The target is a DUF2262 domain-containing protein from Apibacter adventoris: MNHMEFINNFQIKNNQLIGVMTIPNLYDSVEFSFNIEKKAADISDFKELINKSKDFIIQLDKNKISKITTFVSEEITDAAYEGIDYEYSKQDIYKLKNDLKIKRINFYNEDMIIFFESNKIFTEMKISCQMDYEFNIEDITVG

The starting design is an 81-residue minibinder: MERLTEEEREAERNAIRAPLLKFAAEDLREEYERELQGDRGLSPAERQAYEDEIARLEQLARYYANEAGPSDYSYSVYRKR

The site has two parts. The binder's first helix lies across a largely hydrophobic patch that includes target Ala80, Tyr81, Ile121 and Phe122, while its C-terminal segment pairs, backbone to backbone, with the target strand from Glu138 to Val142. All structures and binding changes described here come from computation, and none has been confirmed by measurement. Each variant is made from, and compared with, the best design so far, called the template.

## Variant 1: positions 17, 23 and 79

With p.Arg17Gln, p.Phe23Leu and p.Arg79Tyr, the variant may well bind far less tightly than the template, by prediction. In the template, Arg17 hydrogen-bonds to the backbone of target Ala80, Phe23 rests against target Lys95, Lys120 and Ile121, and Arg79 forms a salt bridge with target Asp139. The variant cannot be placed reliably, so no single edit can be blamed.

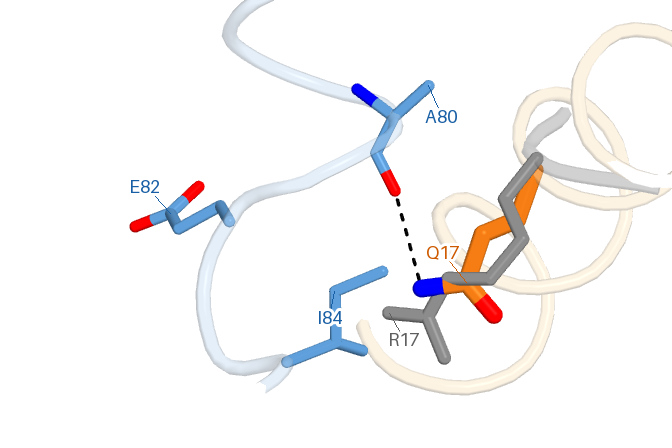
The p.Arg17Gln edit near target Ala80, Glu82 and Ile84, with the old side chain gray, the new one orange and target residues blue. Each close-up shows one of several predicted models, with close polar atoms joined by dashes; a bond that most other predictions lack is treated as absent in the text.

## Variant 2: positions 16, 21 and 79

The takeaway for p.Ile16Ala, p.Leu21Phe and p.Arg79Ala is that predicted binding holds steady. Ala16 keeps target Phe122 but loses Ala80, and Ala79 gives up the salt bridge. The larger Phe21 reaches beyond target Tyr81 to Ile84 and Tyr86, perhaps compensating. The template is unchanged.

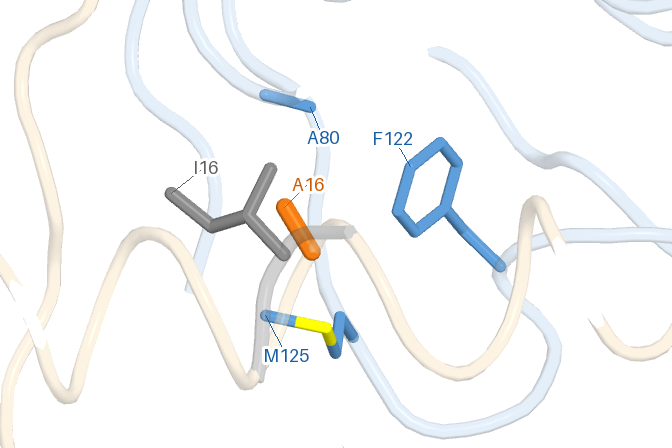
The p.Ile16Ala edit near target Ala80, Phe122 and Met125.

## Variant 3: positions 15, 56 and 76

For p.Ala15Val, p.Arg56Lys and p.Ser76His, computed binding goes up. Ala15 only grazes target Met125, whereas Val15 makes hydrophobic contact with target Val142. His76 keeps serine's hydrogen bond to target Asp139 and adds one to Thr141. Position 56 stays clear of the target, so the other two edits are likelier contributors. All three enter the template.

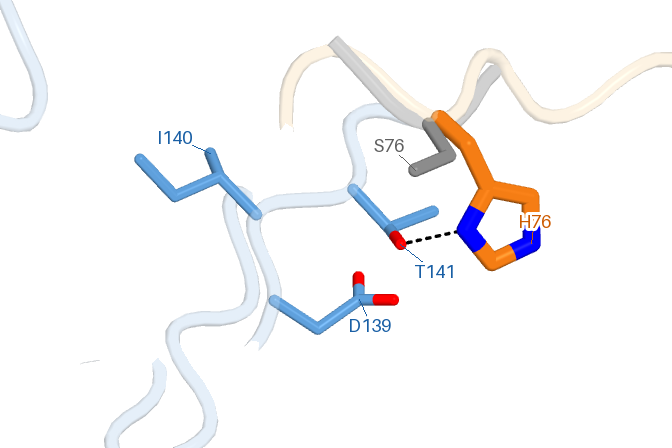
The p.Ser76His edit beside target Asp139, Ile140 and Thr141.

## Variant 4: position 21

The predicted effect of p.Leu21Ile on binding is essentially null. Both isomers lie against target Tyr81, suggesting that this contact tolerates a change in branching. Leucine stays.

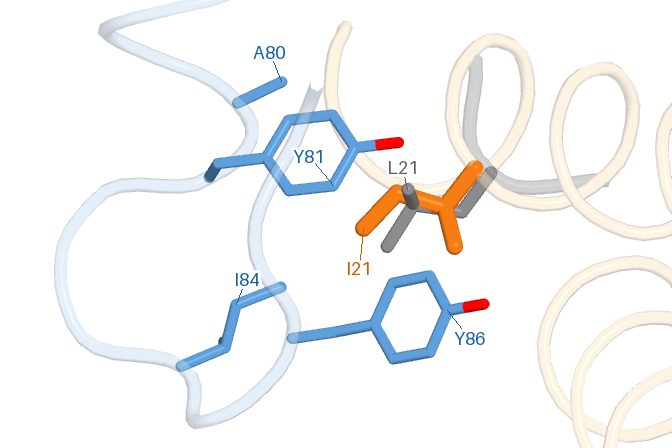
The p.Leu21Ile edit among target Ala80, Tyr81, Ile84 and Tyr86.

## Variant 5: positions 15, 76 and 77

With p.Val15Ile, p.His76Phe and p.Val77Gly, the modelled interaction keeps about the template's strength. Ile15 still meets target Val142, and Phe76 trades histidine's hydrogen bonds for packing against target Thr141. Gly77 loses valine's contacts with target Glu75, Ile76 and Ile140 but retains the backbone bond to Ile140, which may matter more. None is kept.

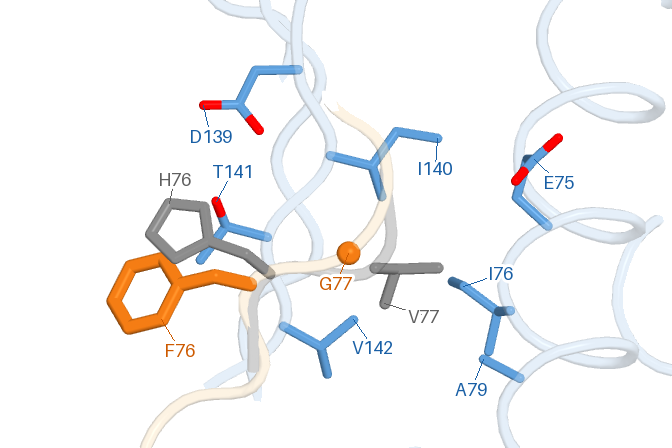
The p.Val77Gly and p.His76Phe edits near target Glu75, Ile76, Ala79 and Asp139 through Val142.

## Variant 6: positions 15 and 27

Next come p.Val15Tyr and p.Asp27Leu, under which predicted binding holds. Tyr15 touches target Met125 instead of Val142, and Leu27 replaces a salt bridge to target Lys95 with nonpolar contact. Such exposed ion pairs often contribute little, although new contacts elsewhere could mask a cost. The template stands.

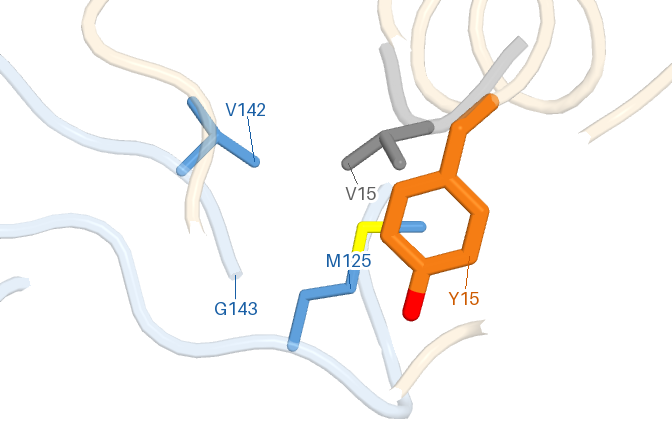
The p.Val15Tyr edit near target Met125, Val142 and Gly143.

## Variant 7: position 16

Taken alone, p.Ile16Val is expected to bind more tightly than the template. Valine retains target Ala79, Ala80, Phe122 and Val142 and adds Ile76. Being one carbon smaller, it plausibly lets the helix settle more snugly into this hydrophobic hollow. The edit is carried forward.

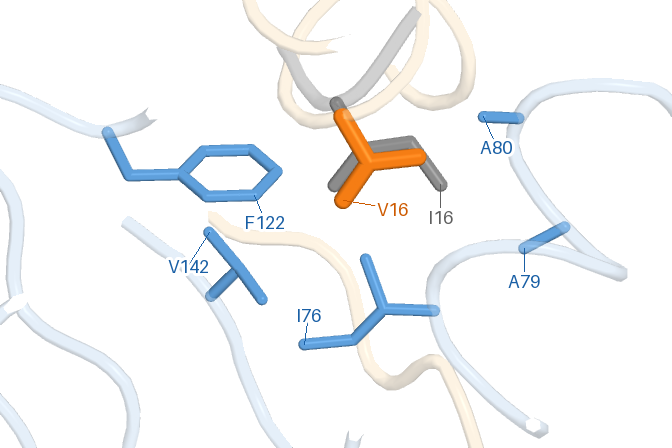
The p.Ile16Val edit among target Ile76, Ala79, Ala80, Phe122 and Val142.

## Variant 8: positions 24 and 75

The takeaway for p.Ala24Lys and p.Tyr75Arg is that modelled binding improves. Ala24 scarcely reaches target Tyr81, but Lys24 lays its long chain against target Tyr86 and forms a salt bridge with target Asp92. Arg75 preserves tyrosine's backbone bond to target Val142. The new contacts point to lysine, though the pair is not separated. Both join the template.

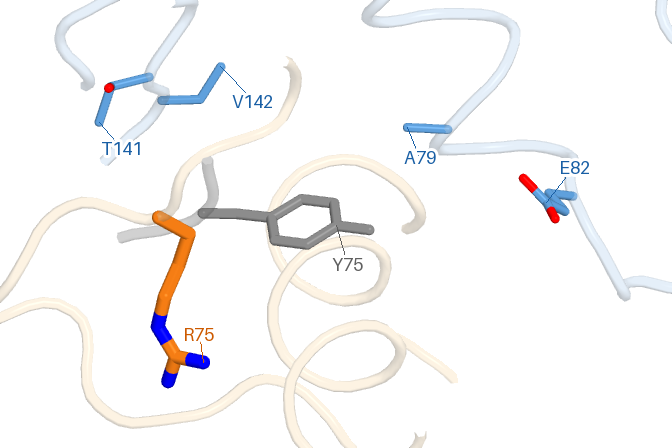
The p.Tyr75Arg edit near target Ala79, Glu82, Thr141 and Val142.

## Variant 9: position 73

With p.Tyr73Phe, computed binding stays put. Tyrosine merely brushes target Gly143 and phenylalanine makes no lasting contact, so the hydroxyl appears dispensable in this arrangement. The edit is not adopted.

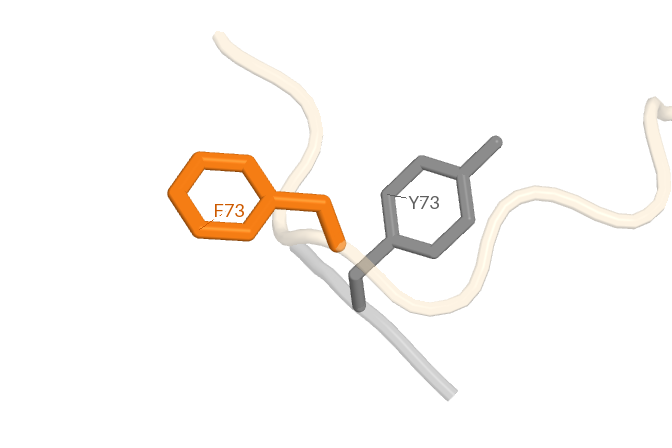
The p.Tyr73Phe edit, with no target residue close enough to be drawn.

## Variant 10: position 21

The predicted effect of p.Leu21Val is unfavorable. In the current template, Leu21 spans target Tyr81 and Ile84, whereas valine reaches only Tyr81, and binder Val16 also loses target Ile76. Since isoleucine was tolerated earlier, insufficient size is a likelier cause than branching. Leucine remains.

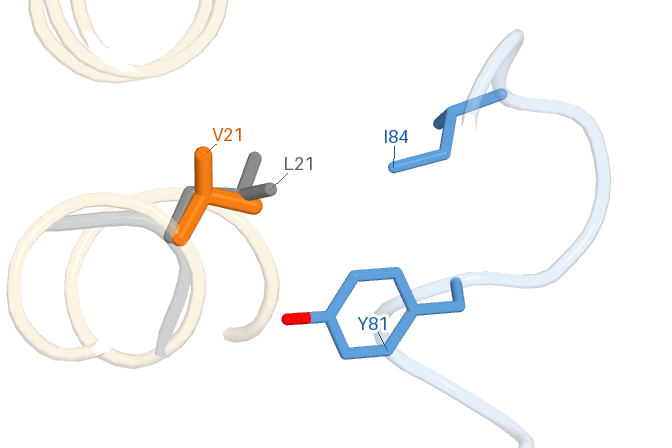
The p.Leu21Val edit beside target Tyr81 and Ile84.

## Variant 11: positions 74 and 75

With p.Ser74Ile and p.Arg75Tyr, the computed interaction is about as strong as the template's. Ile74 touches target Thr141, as serine does. Tyr75 keeps the backbone bond to target Val142 and gains target Ala79, which binder Arg13 loses. The exchange seems even, and neither edit is kept.

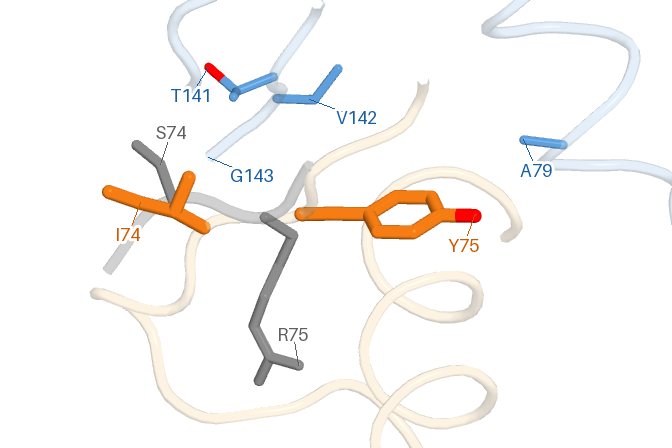
The p.Arg75Tyr and p.Ser74Ile edits near target Ala79, Thr141, Val142 and Gly143.

## Variant 12: positions 60, 73 and 79

The edits are p.Leu60Met, p.Tyr73Phe and p.Arg79Asp, and predicted binding improves. On the second helix, flexible Met60 rests against target Ile84 and Tyr86, where leucine only skims Asp85 and Tyr86. Position 79 stays peripheral.

The binder also repositions, its strand sliding two residues in register. Phe73 takes over the backbone bond to target Val142 and contacts target Ala79, while Arg75 pairs with target Ile140 and forms a salt bridge with target Glu75. Because p.Tyr73Phe alone was neutral, the gain apparently needs at least one of its companions. All three are carried forward.

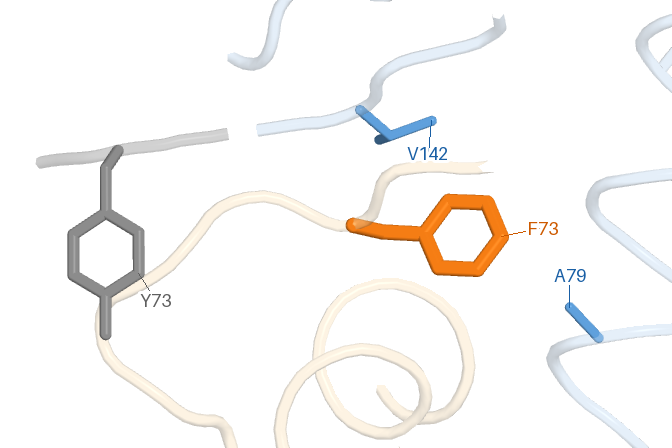
The p.Tyr73Phe edit beside target Ala79 and Val142, with the old binder laid onto the new pose.

## Variant 13: position 75

Taken alone, p.Arg75Tyr is expected to bind less tightly than the template. The salt bridge to target Glu75 disappears, position 75 slips back from target Ile140 to Val142, and binder Asp72 loses target Val142 and Gly143. Arginine may help hold the new register, which would explain why the same edit seemed harmless in variant 11. Arg75 stays.

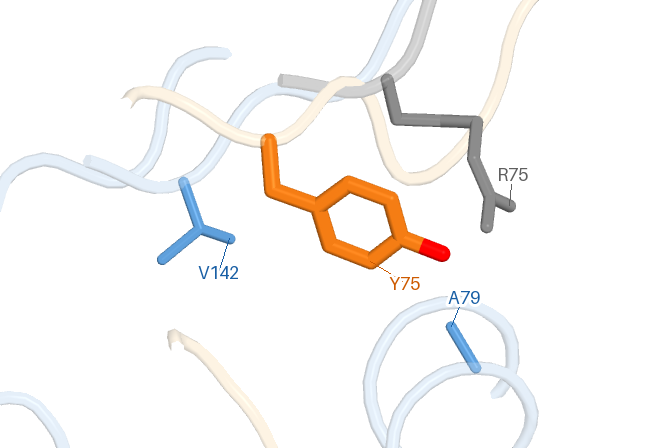
The p.Arg75Tyr edit near target Ala79 and Val142, with the old binder laid onto the new pose.

## Variant 14: positions 17, 20 and 24

For p.Arg17Thr, p.Leu20Lys and p.Lys24Met, modelled binding deteriorates sharply. Thr17 keeps the backbone hydrogen bond to target Ala80 but loses that to Glu82. Lys20 abandons leucine's hydrophobic partners, target Ile76, Ile121 and Phe122, and hydrogen-bonds to target Thr77 and the Asp92 backbone. Met24 cannot form lysine's salt bridge, and the binder moves. A charge in the nonpolar core is a plausible culprit, but is not isolated. None is retained.

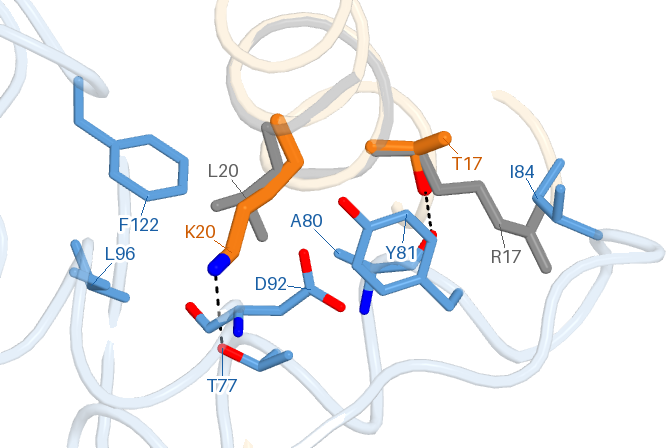
The p.Leu20Lys and p.Arg17Thr edits among target Thr77, Ala80, Tyr81, Ile84, Asp92, Leu96 and Phe122.

## Variant 15: positions 13, 72 and 75

With p.Arg13Leu, p.Asp72Thr and p.Arg75Tyr, computed binding stays about level. Leu13 still touches target Ala79, while Thr72 draws away from target Thr141 through Gly143. This time Tyr75 keeps the pairing with target Ile140, contacts target Phe71 and hydrogen-bonds to target Glu75. Tyrosine thus seems acceptable when the register survives. The template is unchanged.

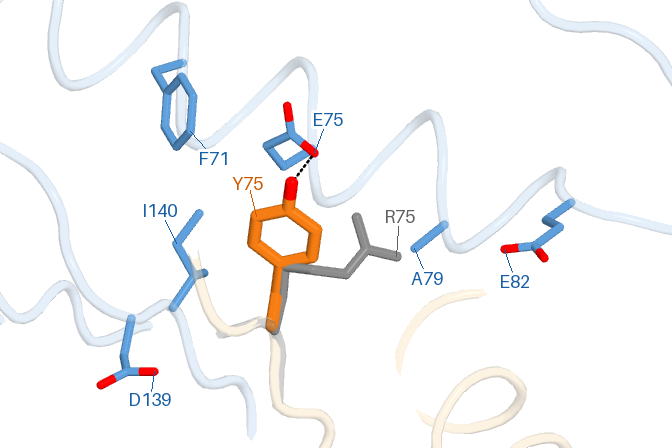
The p.Arg75Tyr edit among target Phe71, Glu75, Ala79, Glu82, Asp139 and Ile140.

## Variant 16: positions 39, 58 and 72

The predicted effect of p.Asp39Glu, p.Glu58Arg and p.Asp72Thr is roughly null. Positions 39 and 58 lie away from the target before and after. Thr72 again loosens aspartate's contacts with target Thr141 through Gly143, suggesting that these count for little. None is adopted.

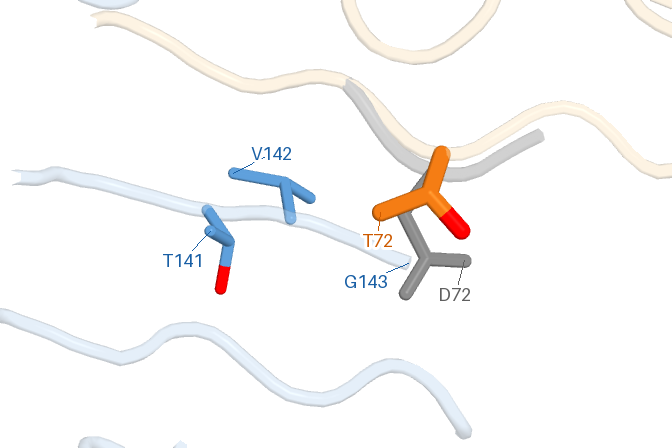
The p.Asp72Thr edit beside target Thr141, Val142 and Gly143.

## Variant 17: positions 13 and 70

With p.Arg13Leu and p.Pro70Asp, the modelled interaction loses strength. Leu13 keeps target Ala79, and neither residue at position 70 engages the target, so their own contacts do not explain the result. However, Arg75 slips back to target Val142, and binder Val16 and Leu20 lose target Ile76. Leu13 was tolerated in variant 15, so losing proline's stiffness ahead of the strand may be responsible. The template stands.

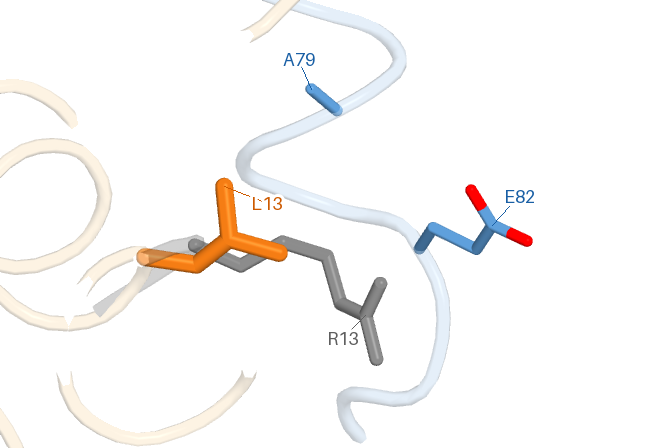
The p.Arg13Leu edit near target Ala79 and Glu82.

## What the target favors

The best design is variant 12, predicted to bind far better than the start: MERLTEEEREAERNVVRAPLLKFKAEDLREEYERELQGDRGLSPAERQAYEDEIAKLEQMARYYANEAGPSDFSRHVYDKR

It carries p.Ala15Val, p.Ile16Val, p.Ala24Lys, p.Arg56Lys, p.Leu60Met, p.Tyr73Phe, p.Tyr75Arg, p.Ser76His and p.Arg79Asp.

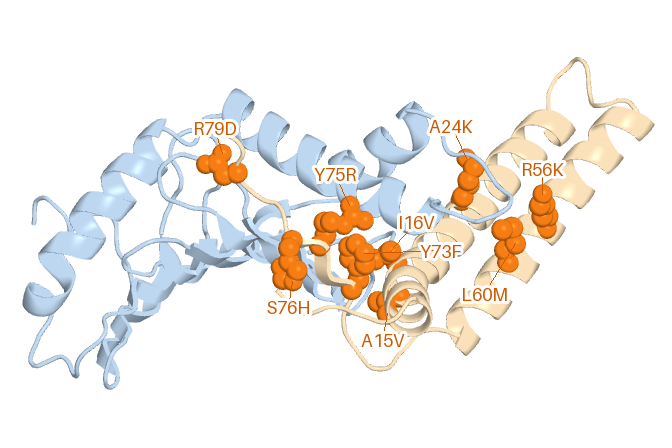
The final complex, with the target pale blue, the binder pale orange and side chains that differ from the start as orange spheres.

The predictions favor a hydrophobic face on the binder's first helix: compact valine at 16, leucine at 20 against target Ile76, Ile121 and Phe122, and something at least leucine-sized at 21 against target Tyr81 and Ile84. Around this core they retain Phe23, Arg17 bonding to the target backbone, and Lys24 opposite target Asp92. On the second helix, Met60 covers target Ile84 and Tyr86, and Lys56 now pairs with target Asp85. Most of these preferences rest on grouped edits.

Along the strand, the models favor the register that sets binder Phe73, Arg75 and Val77 opposite target Val142, Ile140 and Glu138, with Arg75 meeting target Glu75. Backbone pairing seems to matter more than most individual side chains there. The predictions argue against shortening position 21 to valine, replacing Arg17 together with core residues such as Leu20 or Phe23, and making edits that let the strand slip back.